# Mutating a minibinder against a halobacterial carboxypeptidase regulatory-like domain

An arginine stood out on the target, offering its backbone to a binder strand and its charge to a binder helix. The target was a carboxypeptidase regulatory-like domain-containing protein from Halobacteria, possibly a single domain of it, and the binder was a 74-residue minibinder.

Target: MPITRKLRIDIGTEMTVRVRDDRRQPVEGAVVSTETKSTRTDDHGLCTLQFGAPGFWKLTAAKSPTNRVAYTPASTLVRVVPNAAALRPYRPIGSR

Starting binder: GWADIFLSKSGKYAFTILMYEEDGEPRYALNIAKGTEEAKEKMEKIVEEAENEKISFEEAVDKAEELIEELENQ

Every structure and effect here was computed, and nothing was measured at the bench.

The binder's first strand paired with target T16 to R20, while its second and third strands lay against target T72 to T76. Each mutant was built on the template, the best design up to that point. Residues belong to the binder unless marked as the target's.

## D62E/E72Q

On the second helix, D62 grazed target R24, and E72 sat near the like charge of target D22. The pair seemed to hurt predicted binding badly. No reliable pose emerged, and the old contacts did not explain why easing a repulsion accompanied such a loss.

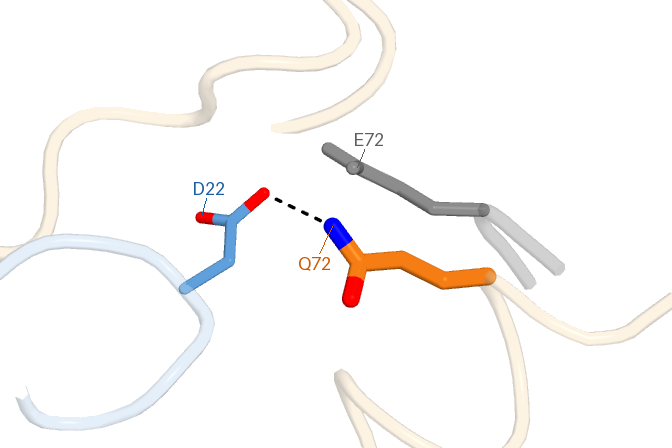
E72Q beside target D22, with the old side chain gray, the new one orange and the target blue. Throughout, dashed lines are the polar contacts of just the one model drawn; the discussion ignores those that don't recur across predictions.

## G1L/F6Y/A14V/E65R

G1 made a backbone hydrogen bond with target T16, F6 lay against target D21 and D22, A14 met target T72 and A74, and E65 formed salt bridges with target R20 and R24. After these mutations, the binder was predicted to bind much more loosely. Its placement was uncertain, perhaps partly because R65 would face target arginines.

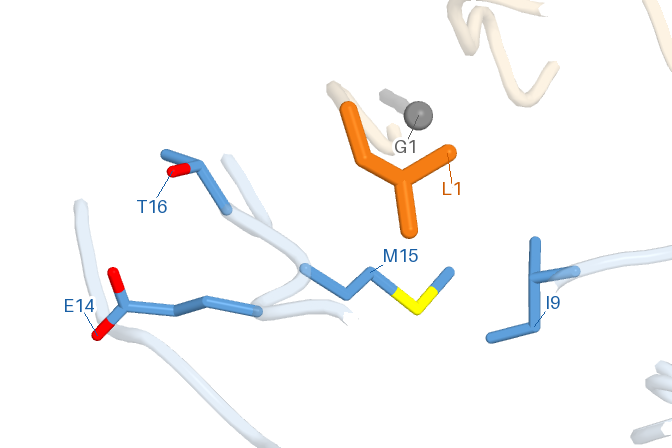
G1L near target I9, E14, M15 and T16.

## I5V/K9M/S10I/K34Q

First-strand I5 nestled against target V17, V19 and A61. In the following loop, K9 touched target D21 and V69 and S10 brushed target A70, while third-strand K34 met target T72. Predicted binding was far weaker, with no dependable complex. Valine may have underfilled the hydrophobic patch, though it was not tested alone.

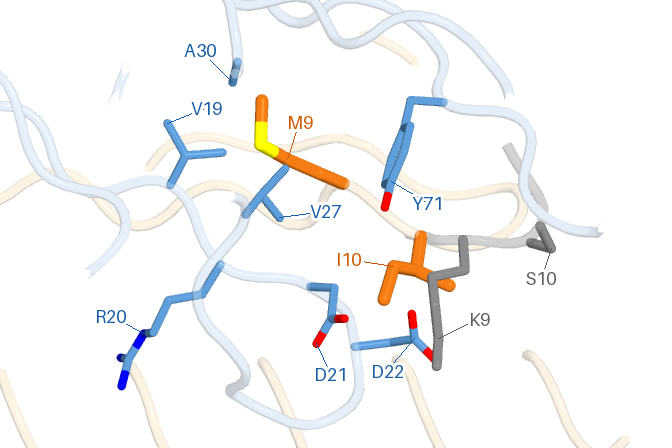
K9M/S10I laid onto the template's pose, near target V19 to D22 and Y71.

## A14L/N31F

Second-strand A14 rested on target T72 and A74, and third-strand N31 on target T76. For modelled binding, the pair was strongly detrimental. The binder could not be placed with confidence, possibly because the larger side chains held its sheet away from the target.

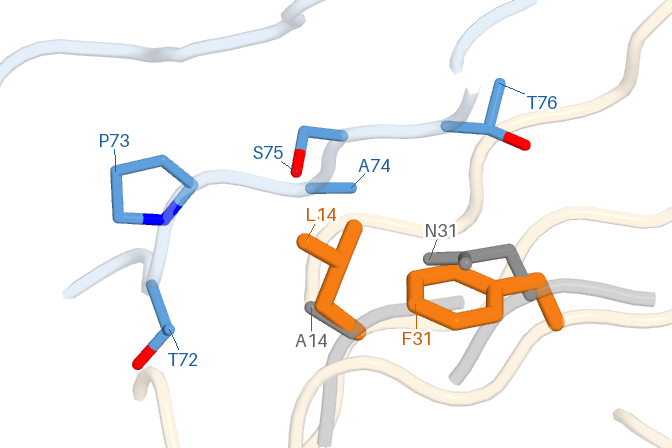
A14L/N31F laid onto the template's pose, along target T72 to T76.

## A3L/L7M/E22Y/R27W

A3 touched target V17, L7 fitted against target V19, Y71 and A74, and E22 paired with target R8. R27 had no lasting partner. Introduced together, the mutations were a major setback for predicted binding. New contacts could not be read, but crowding at position 3 and a lost salt bridge were both plausible.

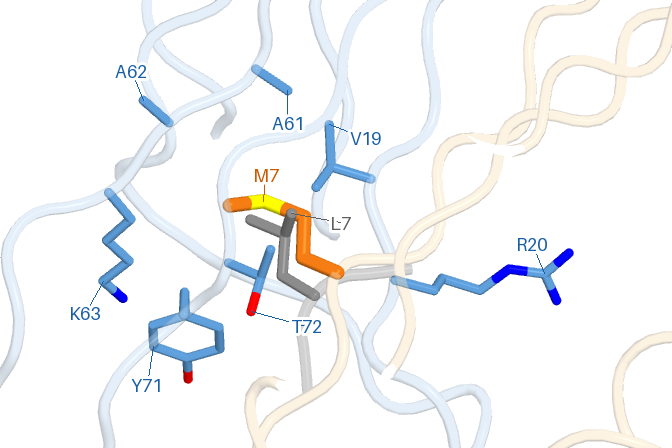
L7M among target V19, R20, A61 and Y71.

## S10G/E22K/E51D/E72S

E22 held a salt bridge with target R8, and E72 lay near target D22. S10 and first-helix E51 only skimmed target A70 and I3, respectively. The set appeared to damage modelled binding severely, leaving no trustworthy pose. Lysine at 22 may have turned attraction to target R8 into repulsion.

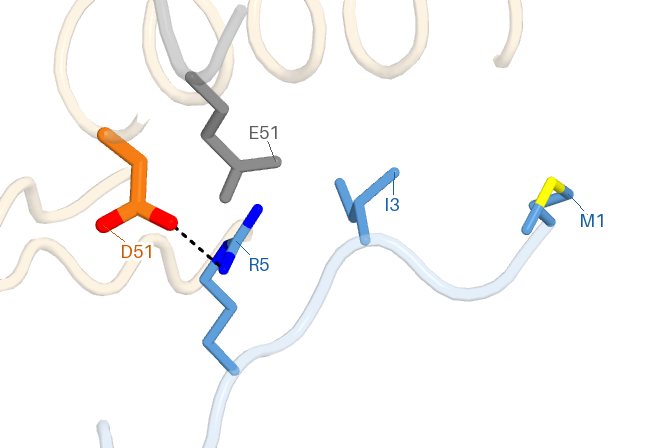
E51D near target M1, I3 and R5.

## S10H/E51L

S10 made slight contact with target A70, as E51 did with target I3. After S10H/E51L, the binder was expected to hold far less tightly. It found no settled position, and such light original contacts did not account for the drop.

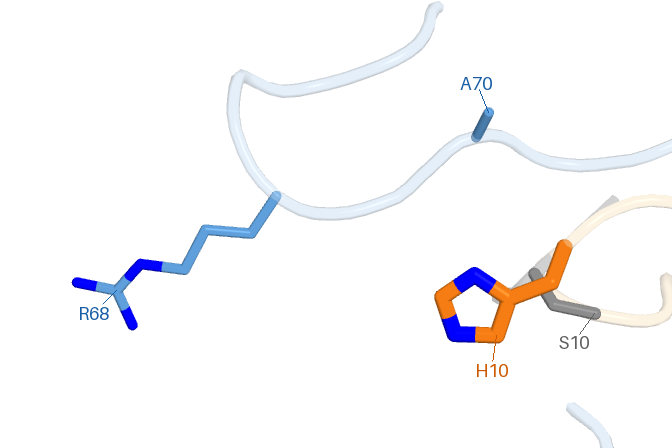
S10H beside target R68 and A70.

## A3V/F6Y

On the first strand, A3 hydrogen-bonded to the backbone of target T16 and R18 and touched target V17, while F6 leaned on target D21 and D22. Computed binding was much weaker, and the pose was unresolved. Either valine's branch or tyrosine's hydroxyl may have been too much for closely paired strands.

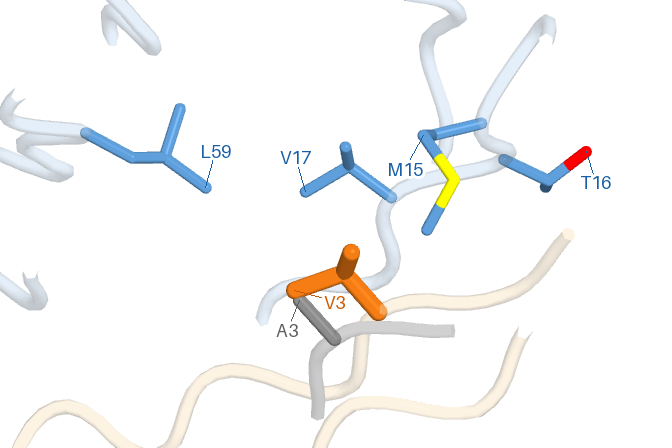
A3V among target M15, T16, V17 and L59.

## G1N/Y20F/Y28T/E51I

G1 paired with target T16. Second-strand Y20 lay along target K6 to I9, hydrogen-bonding to the backbone of target K6, and Y28 and E51 grazed target I3. The combination was highly detrimental to predicted binding. No credible complex formed; removing the Y20 hydroxyl was one possible cause.

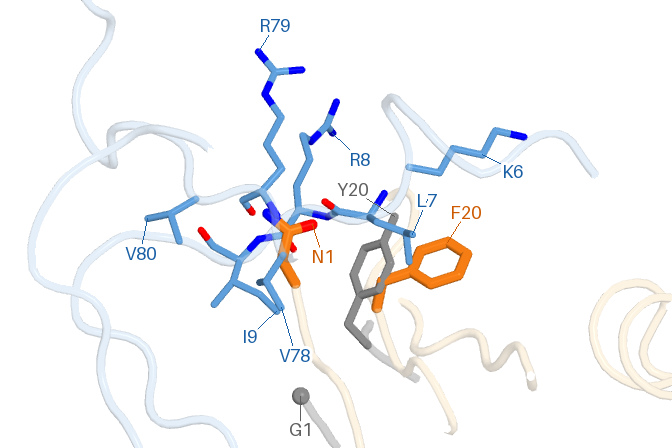
Y20F/G1N laid onto the template's pose, with target K6 to I9 and V78 to V80.

## I5E/F6W/K9R/V47M

I5 contacted target V17, V19 and A61, F6 and K9 both touched target D21, and first-helix V47 had no steady partner. In this binder, the set was a large setback for computed binding. The pose became unreliable, plausibly because burying glutamate among nonpolar side chains strips its water without supplying a countercharge.

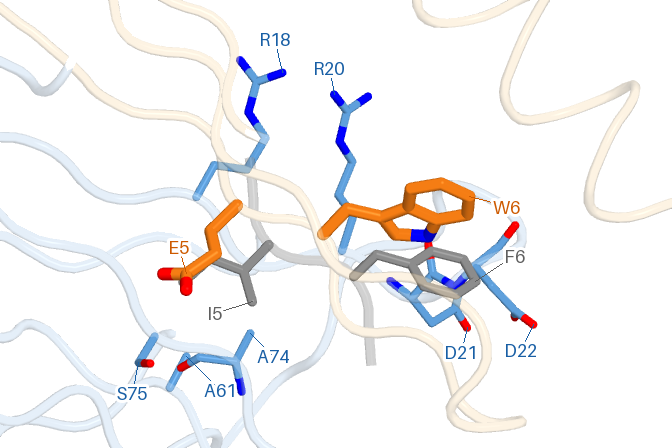
I5E/F6W near target R18, R20, D21, D22 and A61.

## I5E/L7Y/A14S/E58Q

I5 and L7 shared target V19, L7 and A14 shared target A74, and second-helix E58 formed a salt bridge with target R18. These mutations seemed to hurt predicted binding greatly. No firm pose remained, perhaps because they made a hydrophobic patch polar while also removing a charge pair.

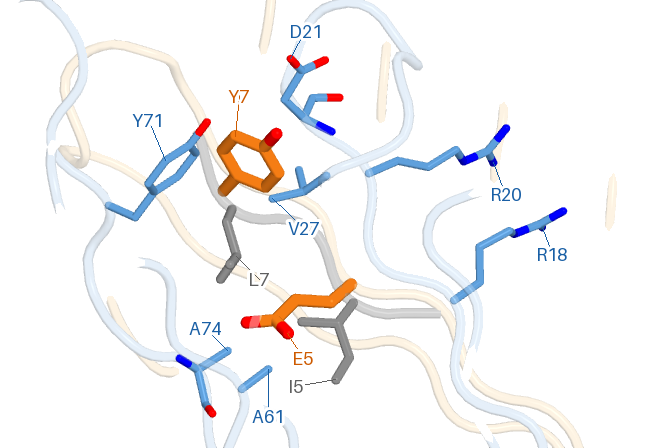
I5E/L7Y laid onto the template's pose, near target R18, R20, A61, Y71 and A74.

## A33S/E69R

Third-strand A33 sat against target A74, and second-helix E69 brushed target D22. After A33S/E69R, the binder was predicted to bind much more tightly, and this mutant replaced the starting design as the template.

S33 kept the contact with target A74 and added a hydrogen bond to the backbone of target S75, whereas R69 still hardly reached target D22. Serine can satisfy a backbone polar group with little added bulk, which made it a plausible contributor, but the two mutations were not separated.

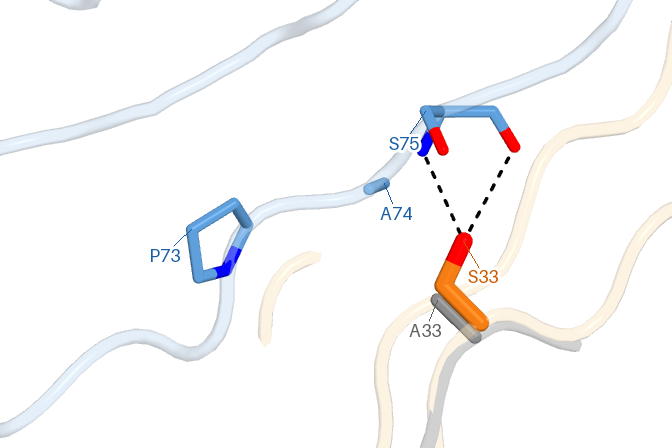
A33S beside target P73, A74 and S75.

## S8Y/Y20V

Loop residue S8 touched target D22, and Y20 covered target L7, R8 and I9. Predicted binding was far weaker than the new template's, and the pose shifted.

Y8 still met target D22, but V20 reached target L7 and M15, giving up target R8 and I9. D4 gained a salt bridge with target R20, F6 a contact with target R24, and binder L7 a backbone bond with target D22. Meanwhile binder L7 left target A74, and K9 lost its packing and salt bridge with target D21. The new contacts apparently did not make up for the old.

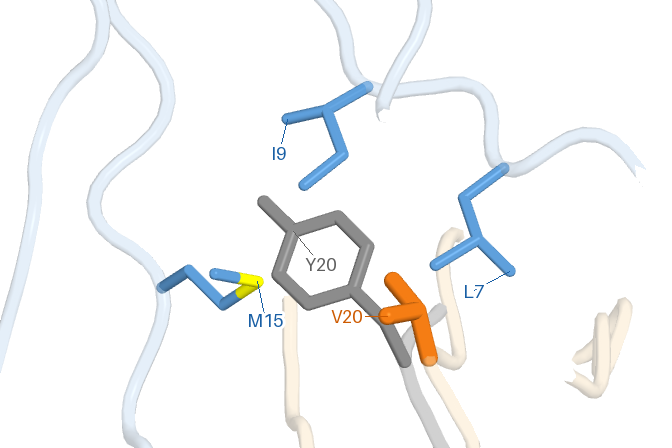
Y20V with target L7, I9 and M15, the old binder laid onto the new pose.

## Y20D/S33P/D62E/R69E

Y20 lay on target L7 to I9, S33 bonded to target S75, D62 now formed a salt bridge with target R24, and R69 skimmed target D22. For predicted binding, the set was very detrimental, and it yielded no clear pose. Aspartate probably suited the hydrophobic contacts poorly, and proline, lacking a backbone NH, may have disrupted the third strand.

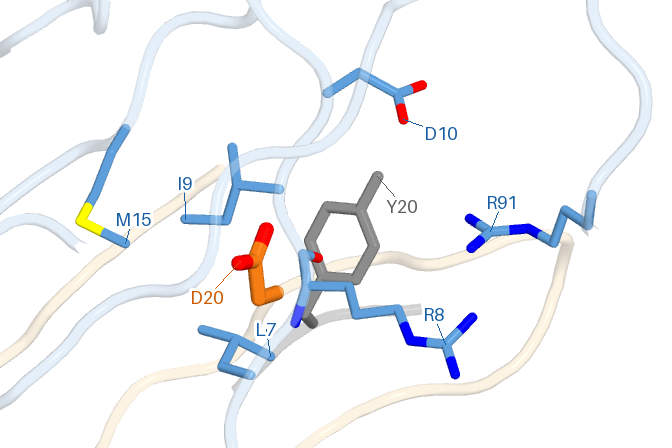
Y20D laid onto the template's pose, near target L7, R8, I9 and D10.

## F15Y/S33P/E53G/R69E

S33 touched target A74 and bonded to target S75. Second-strand F15 grazed target A74, R69 grazed target D22, and loop residue E53 had no regular contact. Introduced into the template, these were a severe setback for modelled binding. The placement was doubtful, and proline was again a suspect, since it removed the serine hydroxyl.

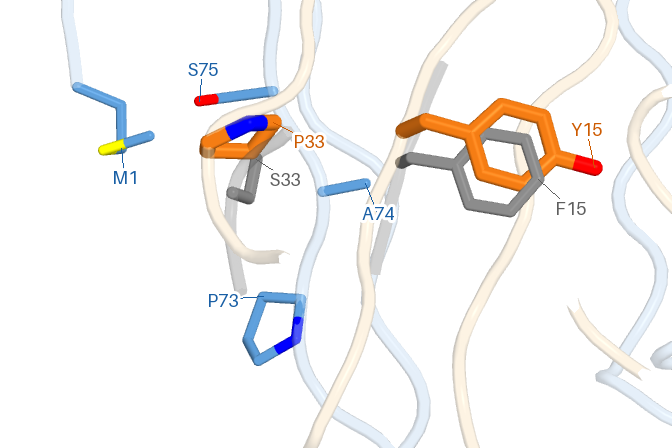
S33P/F15Y near target M1 and P73 to S75.

## A3F/L7T

Both residues joined the backbone pairing, with A3 facing target V17 and L7 facing target V19, Y71 and A74. The pair appeared to hurt computed binding sharply. With no convincing pose to inspect, the likely faults were too much bulk at 3 or too little hydrophobic reach at 7.

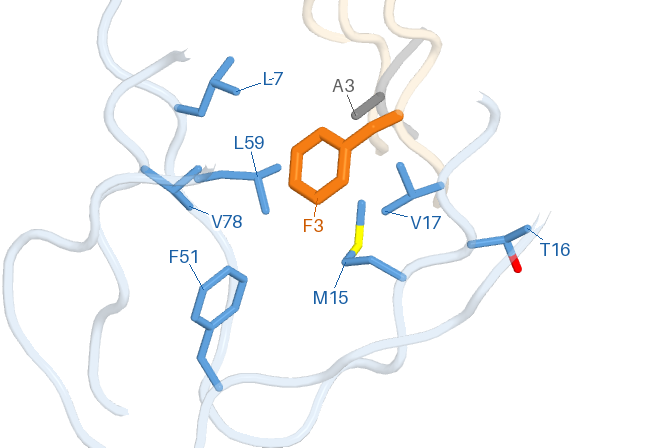
A3F among target M15, V17, F51, L59 and V78.

## A3F/S8Y

A3 rested on target V17, and S8 on target D22. After A3F/S8Y, the binder was expected to bind far more loosely, and its position was undetermined. Leucine, valine and phenylalanine at 3 had all accompanied large losses, suggesting limited room, although none was tried alone.

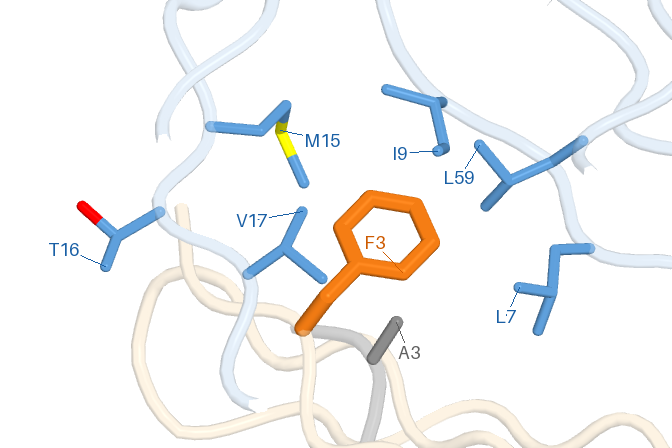
A3F near target L7, I9, M15, V17 and L59.

## F15H/E22D/D23N/K34P

F15 brushed target A74, E22 paired with target R8, and K34 lay on target T72, while loop residue D23 had no stable contact. Modelled binding was much weaker, without a usable pose. The shorter aspartate may have fallen short of target R8, or proline may have distorted the third strand.

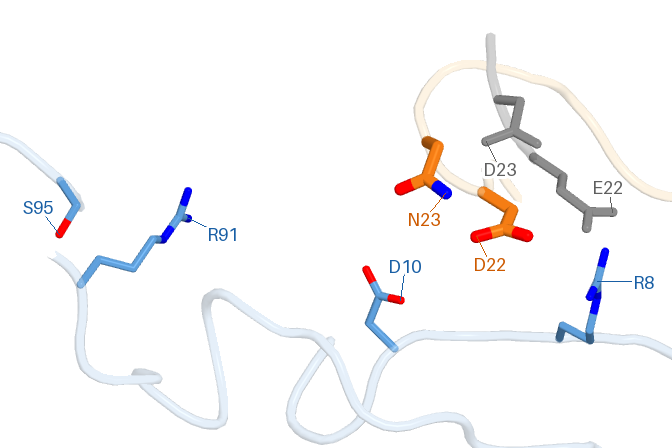
E22D/D23N near target R8, D10, R91 and S95.

## I32F/E44S/E66W/R69E

Third-strand I32, first-helix E44 and second-helix E66 had no persistent target contacts, and R69 only grazed target D22. For predicted binding, the set was strongly beneficial, and it became the template.

S44 now touched target P2, W66 lay against target R24, and the restored E69 met target R23. F32 still had no steady partner on the target. V47 gained contact with target I3 and K9 with target D22. In exchange, S8 left target D22, K9 lost its salt bridge with target D21, and G11 lost its backbone bond with target A70.

Tryptophan's broad ring suits an arginine, and the smaller serine may have let the first helix approach the target's N-terminus, but no single mutation could be credited. The gain did show that R69 was dispensable in this setting.

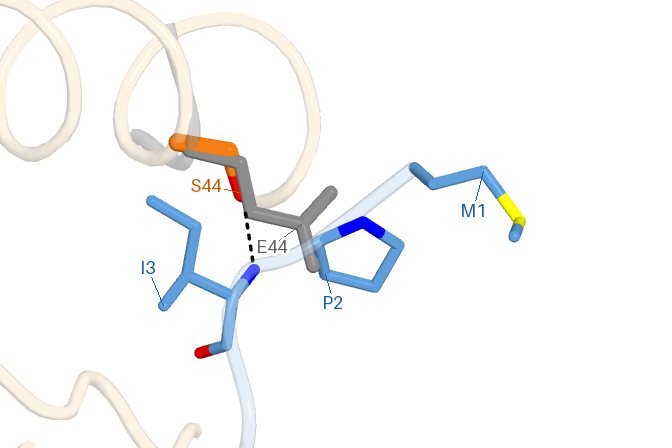
E44S beside target M1, P2 and I3.

## I32F/A33S/E44S/E66W and its interface

The best design carried I32F/A33S/E44S/E66W relative to the start. Its predicted binding was far stronger, and its interface was modelled with confidence.

Best design: GWADIFLSKSGKYAFTILMYEEDGEPRYALNFSKGTEEAKEKMSKIVEEAENEKISFEEAVDKAEWLIEELENQ

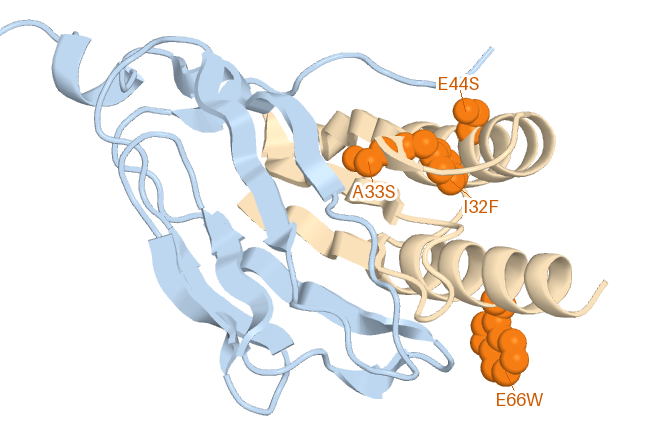
The whole final complex, with the target pale blue, the binder pale orange and the side chains that differ from the start as orange spheres.

The predictions favored a binder strand paired with target T16 to R20, carrying a small alanine at 3 and aliphatic I5 and L7 around target V19. Beside it, they favored compact A14 and S33 over target A74, with S33 and N31 hydrogen-bonding to the backbone of target S75, and hydrophobic L18 and aromatic Y20 against target L7.

Around that core, the favored design met the target's arginines with acids: D4 and E58 for target R18, D62 and E65 for target R20, and E51 for target R5. D62 and aromatic W66 shared target R24, while small S44 and nonpolar V47 met target P2 and I3.

The predictions disfavored mutants with bulk at 3, charge at 5, a small residue at 20, proline in the third strand, or a positive charge replacing an acid that paired with a target arginine. Because mutations always came in groups, each of these preferences remained an inference.